Nanobody against a Piscirickettsiaceae molybdenum cofactor guanylyltransferase

The starting design is a 114-residue nanobody that rests all three CDR loops on helices and loops of its target, a molybdenum cofactor guanylyltransferase from Piscirickettsiaceae. All structures here are computer models, and binding effects are predicted by scoring them, not measured.

Target sequence: MIGVLILAGGEGRRMGGQDKGWCVRNNKAFIEVVLQQIQRQAERVTQTVTIVISANRNLSDYSNLGPPVVSDIRPGYCGPLAGIEAVMNEPSLSHINRWITWPVDSLNIPDHYLLHMLALESEVSFISQHRRAHYAHLSISKELKNSLSSYLDSKRNSIKGWLQSISHSGGEVHEVDISSYMSITNYNHFDTVNEHREMENNLMLR

Starting nanobody: QVQLVESGGGLVQAEGSLRLSCLVSGDAFNSLFKGWYRQAPGKQREFVARISLFGKTDYADSVRGRFTISKDNSKKTLYLQMGSLQPEDTAVYYCRLSGATDYWGQGTQVTVSS

Numbering runs sequentially along each chain, with no antibody scheme. In CDR1, Asn30 makes a backbone hydrogen bond to target Gln36, while Leu32 and Phe33 lie against target Leu65. In CDR2, Ser52 and Lys56 hydrogen-bond to the target backbone at Leu65 and Ser63, Phe54 covers target Leu35, Ile51 and Pro67, and Asp58 forms a salt bridge with target Arg206. In CDR3, Ala100 nestles among target Val24, Asn27, Lys28 and Met199.

The first mutant, Asp58Gln, has weaker predicted binding than the start. Glutamine lacks the charge that pairs with target Arg206, a plausible cause, although the mutant cannot be placed reliably on the target.

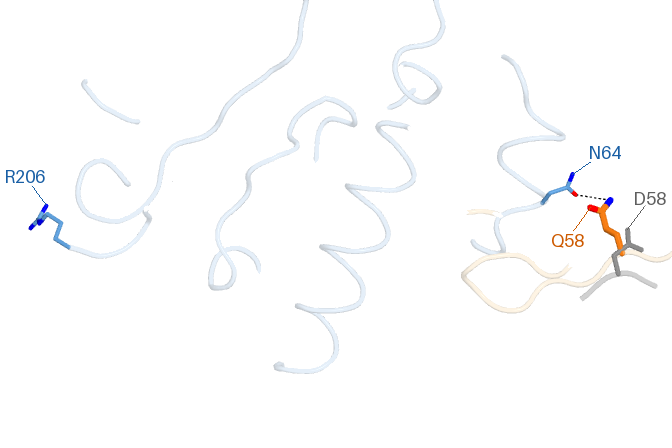
Asp58Gln beside target Asn64 and Arg206, with the old side chain gray, the new one orange and target residues blue. Throughout, dashed lines are the polar contacts of just the one model drawn; a bond that most other predictions lack is treated as absent in the text.

Asn30Tyr/Ser52Tyr/Asp58Asn/Arg96Leu is inferior to the start by the score, and its pose is uncertain. It removes the charge facing target Arg206 and puts large rings where small residues meet target Gln36 and Leu65. Either could hurt.

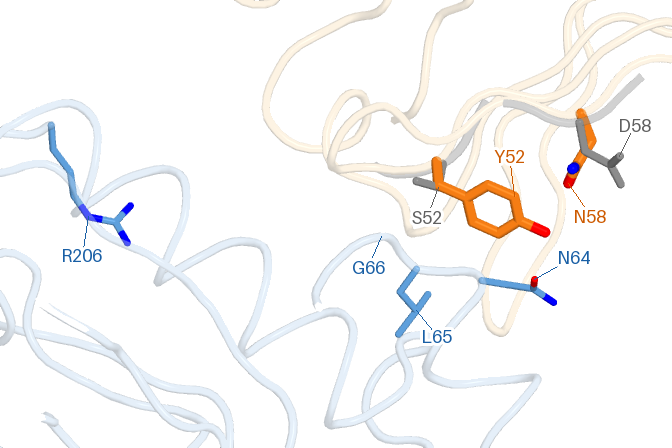
Ser52Tyr and Asp58Asn with target Asn64, Leu65, Gly66 and Arg206.

With Arg50Lys/Ser52Ala/Leu53Gly/Phe54Leu, the modelled interaction gets weaker than in the starting design. Alanine cannot make the serine's hydrogen bond to target Leu65, and glycine may loosen CDR2, but no dependable structure is available to check either idea.

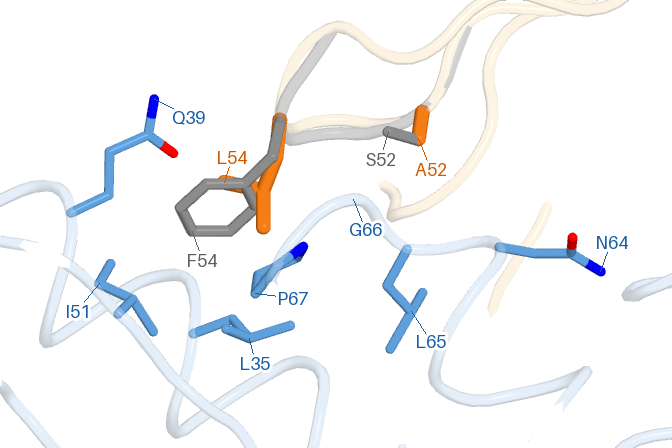
Phe54Leu and Ser52Ala laid onto the starting pose, near target Leu35, Ile51, Leu65 and Pro67.

Phe54Leu/Ser98Arg/Gly99Ser is more likely to bind than the start, by the model. Binder Ser98 and Gly99 only graze the target. The new Arg98 lies against target Leu203 and hydrogen-bonds to the backbone of target Asn202, Leu203 and Leu205, a role suited to its long reach and guanidinium group. Ser99 adds a hydrogen bond to target Glu32. Leu54 keeps target Leu35 and Pro67 while trading Ile51 for Gln39, and binder Ala100 loses target Lys28. The new CDR3 bonds are a likely source of the gain, though no change is tested alone. This becomes the best design so far.

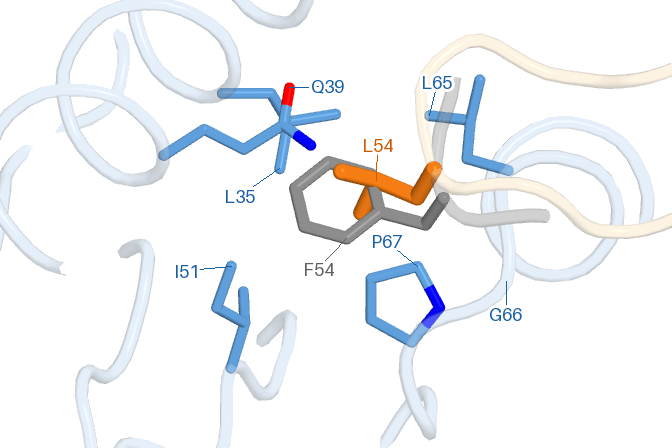
Phe54Leu among target Leu35, Gln39, Ile51 and Pro67.

Adding Ser52Tyr/Tyr59Phe/Thr101Pro to that design makes predicted binding far weaker and leaves the pose unresolved. Tyrosine may not fit where the serine meets target Leu65, and proline may distort CDR3. Binder Tyr59 bonds to target Arg206 through its backbone, which phenylalanine could in principle still do.

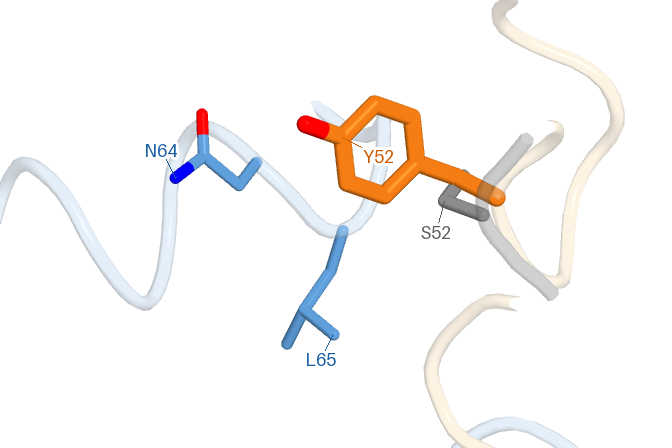
Ser52Tyr next to target Asn64 and Leu65.

Asn30Arg/Leu32Tyr/Leu53Val/Arg98Tyr is far inferior by the score to the best design so far. Tyrosine at 98 cannot reproduce the arginine's network of bonds to the target backbone, and the larger side chains at 30 and 32 may crowd target Gln36, Glu32 and Leu65. This reading rests on the old contacts, since the new ones are uncertain.

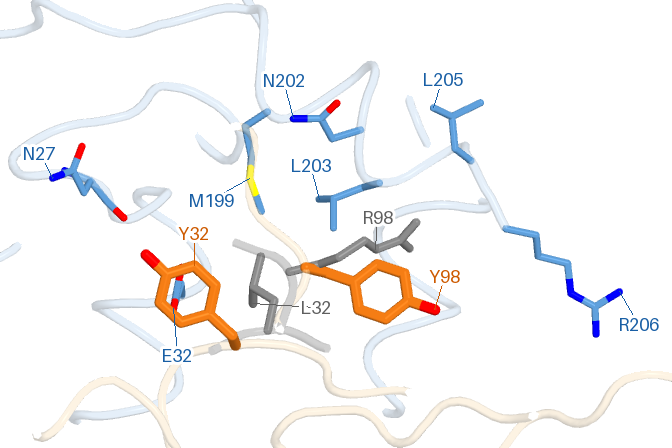
Leu32Tyr and Arg98Tyr overlaid on the earlier pose, with target Glu32, Met199, Asn202, Leu203 and Leu205.

For Leu32Tyr/Asp58Gly/Tyr59His/Ser99Asn, the modelled interaction gets much weaker, with no trustworthy placement. The mutant gives up the salt bridge to target Arg206, replaces the hydroxyl bonded to target Glu32, and enlarges the leucine beside target Leu65. Any of these may contribute.

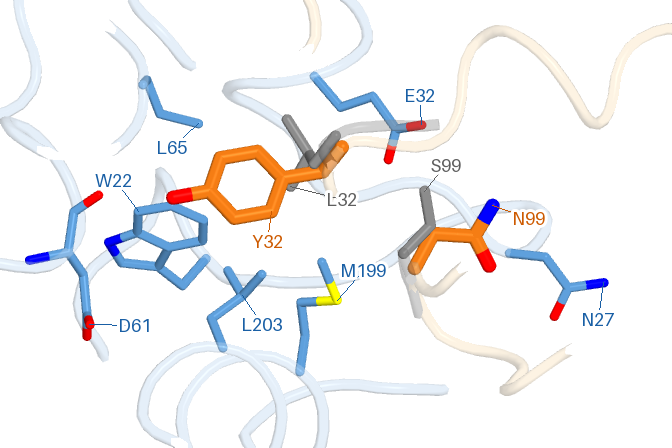
Leu32Tyr and Ser99Asn on the earlier pose, near target Asn27, Glu32, Leu65 and Met199.

Ser31Val/Lys34Leu/Thr101His/Asp102Ala gives far stronger predicted binding. The changed residues' own contacts do not explain it: positions 31 and 101 only brush the target before and after, and 34 and 102 have no lasting contact. Elsewhere, binder Asn30 gains a hydrogen bond to target Gln39, Ser99 gains one to the backbone of target Asn27, and binder Arg64 no longer sits near the like charge of target Arg206. Binder Arg98 shifts from target Leu203 to Met204 and loses its bond to target Asn202. The changes may act indirectly, by adjusting how the loops sit. All four carry forward in the new best design so far.

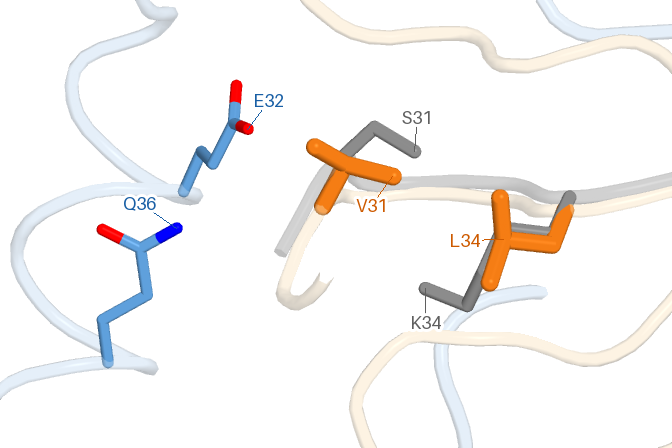
Ser31Val and Lys34Leu, with target Glu32 and Gln36.

On this background, Asp58Gly is less likely to bind, by the model. The salt bridge to target Arg206 disappears, and glycine offers nothing in its place. Binder Asn30 also loses its bond to target Gln39, while Arg98 moves from target Met204 to Asn202. Together with Asp58Gln, this single change suggests that the negative charge is useful.

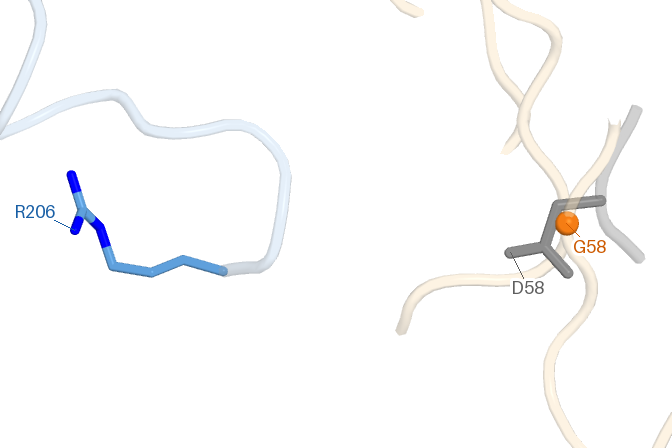
Asp58Gly opposite target Arg206.

Phe33Ile/Leu53His/Leu54Tyr/Arg98Val has much weaker predicted binding than the best design so far, and the model cannot settle on a pose. It removes the ring lying on target Asn64, Leu65 and Leu205 and shortens the side chain reaching target Met204. It also brings polar groups toward target Leu35 and Pro67, which probably prefer nonpolar partners.

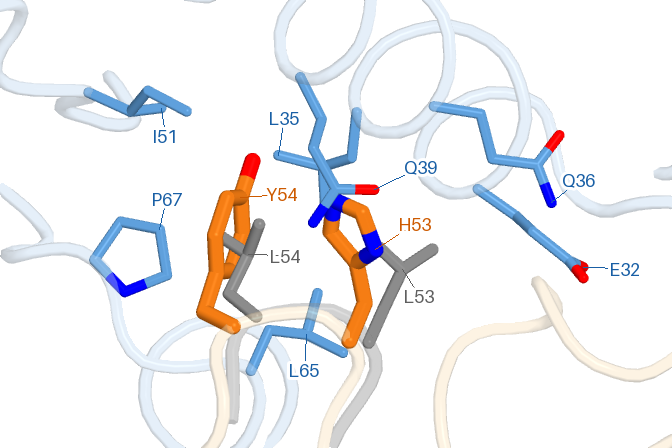
Leu54Tyr and Leu53His laid onto the earlier pose, by target Leu35, Gln36, Ile51 and Pro67.

Leu54Phe/Arg98Ser/His101Thr restores three starting residues and is far inferior by the score. Phe54 touches target Leu35, Ile51 and Pro67, where the leucine rests only on Pro67, and binder Arg96 and Ala100 gain hydrogen bonds to target Asn202. However, Ser98 only skims target Asn202 and Leu203, giving up Met204, and binder Asn30 loses target Gln39. Position 101 stays peripheral. At least one of the replaced residues evidently matters, and added contacts need not mean a better prediction.

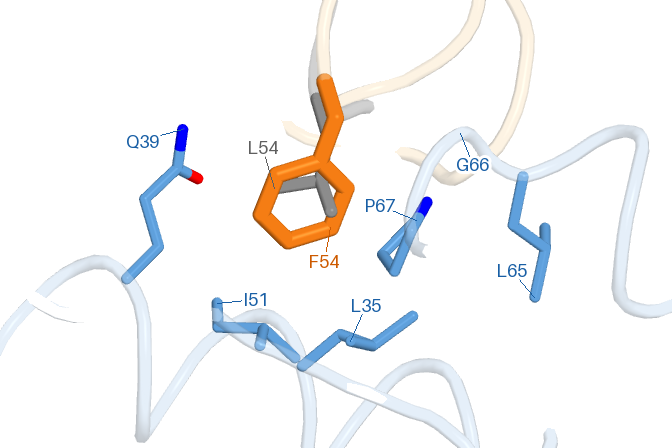
Leu54Phe with target Leu35, Gln39, Ile51 and Pro67.

With Ser52Met/Arg98Lys/Ser99Arg, the modelled interaction gets far weaker and the binding geometry is unclear. Long side chains replace the serines that bond to target Leu65, Asn27 and Glu32. An arginine near Glu32 might look attractive, but it may lack room or be repelled by target Lys28. Lysine at 98 keeps the charge but not the flat guanidinium group.

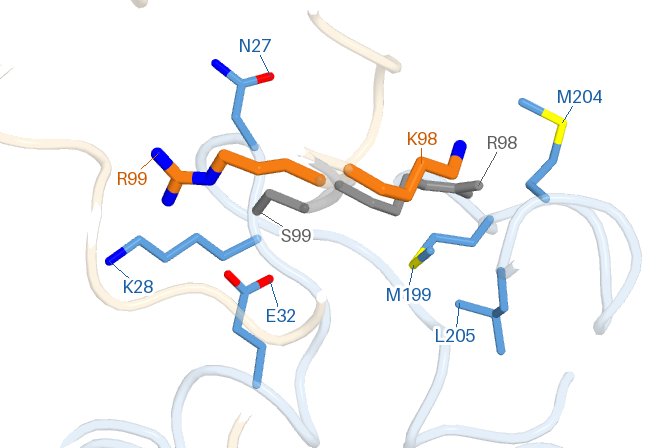
Ser99Arg and Arg98Lys overlaid on the earlier pose, near target Asn27, Lys28, Glu32 and Met204.

Val31Phe/Ser52Ala/Arg98Asn/His101Asn is much less likely to bind, by the model. No reliable complex emerges, but the likely costs are the lost hydroxyl at target Leu65 and the shorter reach toward target Met204. Phenylalanine may also be too bulky beside target Glu32 and Gln36.

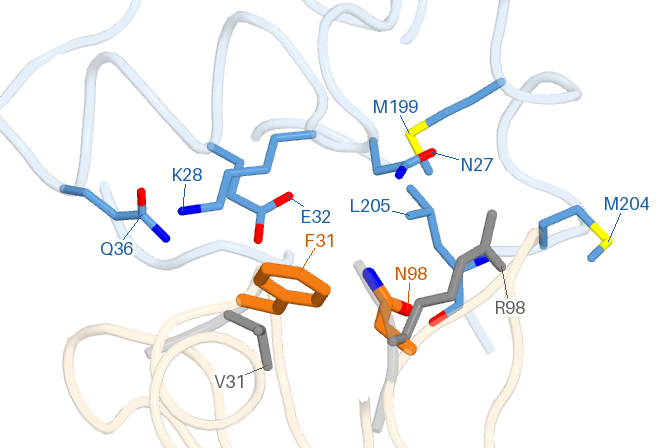
Val31Phe and Arg98Asn on the earlier pose, with target Glu32, Gln36, Met199 and Met204.

For Phe33Ser/Arg96Asp/His101Leu, predicted binding is far weaker and the pose is in doubt. Serine cannot cover target Asn64, Leu65 and Leu205 as the ring does. Binder Arg96 has only glancing contact with the target's C-terminal residues, though reversing its charge could disturb that region or CDR3 itself.

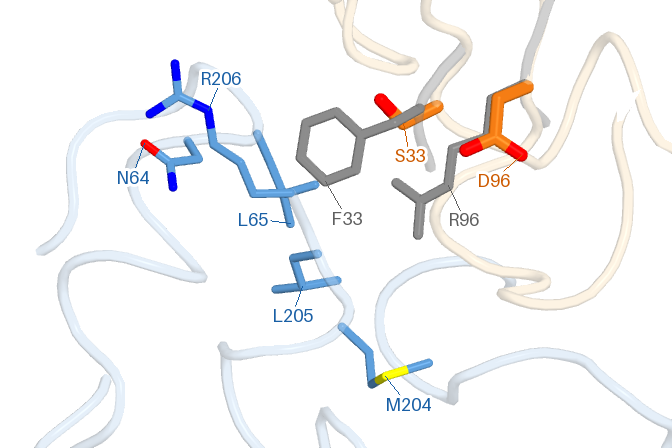
Phe33Ser and Arg96Asp laid onto the earlier pose, beside target Asn64, Leu65, Leu205 and Arg206.

Leu53Ile is superior by the score to the best design so far. The leucine lies against target Leu35 and Gln36; isoleucine keeps Leu35 and makes a backbone hydrogen bond to target Gln39. Neighbouring Leu54 now reaches target Ile51, while Arg98 loses target Met204. Branching nearer the backbone may seat CDR2 more snugly on this patch while keeping it nonpolar. The change is carried forward.

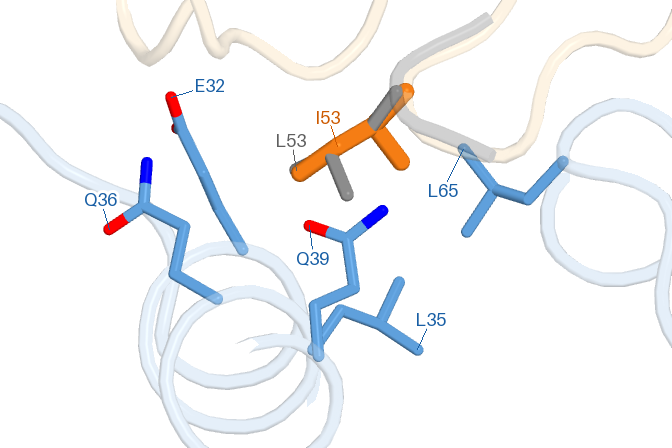
Leu53Ile near target Leu35, Gln36 and Gln39.

When Val31Pro/Leu32Ile/Lys56Pro/His101Glu is added, the modelled interaction gets much weaker, without a credible pose. Proline at 56 removes a lysine that bonds to the backbone of target Ser63 and runs along target Asn64, Leu65 and Gly66. The CDR1 changes may also upset the fit of position 32 against target Glu32, Leu65 and Met199.

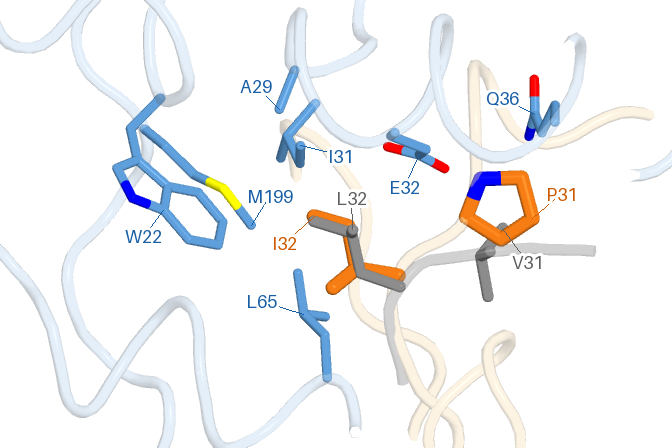
Leu32Ile and Val31Pro overlaid on the earlier pose, among target Glu32, Gln36, Leu65 and Met199.

The best design overall is Ser31Val/Lys34Leu/Leu53Ile/Phe54Leu/Ser98Arg/Gly99Ser/Thr101His/Asp102Ala. Its predicted binding is far stronger than that of the start, and its interface is modelled with confidence.

Final nanobody: QVQLVESGGGLVQAEGSLRLSCLVSGDAFNVLFLGWYRQAPGKQREFVARISILGKTDYADSVRGRFTISKDNSKKTLYLQMGSLQPEDTAVYYCRLRSAHAYWGQGTQVTVSS

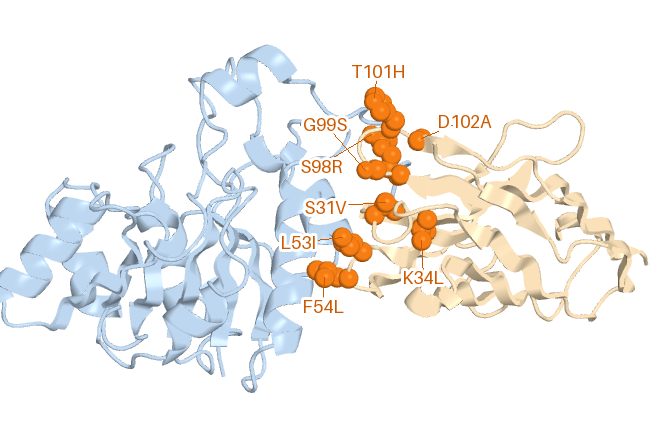
The whole final complex, with the target pale blue, the binder pale orange and side chains that differ from the start as orange spheres.

The predictions favor a binder that surrounds target Leu65, with nonpolar Leu32 and Phe33 against it and small Ser52 and long Lys56 bonding to the target backbone there. On the patch formed by target Leu35, Ile51 and Pro67, they favor aliphatic Ile53 and Leu54, although only the isoleucine is tested alone. Binder Asn30 supplies polar bonds to target Gln36 and Gln39. In CDR3, the preferred arrangement has Arg98 reaching the target's C-terminal loop, Ser99 bonding to target Asn27 and Glu32, and compact Ala100 beside target Val24. Binder Val31, Leu34, His101 and Ala102 help as a group despite little direct contact.

The predictions also favor keeping Asp58, since both single replacements fare worse, even though its salt bridge is not among the final model's contacts. They argue against replacing Ser52 or Arg98, shrinking Phe33, enlarging Ser99, or putting tyrosine at 32 or proline at 31, 56 or 101. These last warnings come from mutants with several changes, so each is less certain on its own.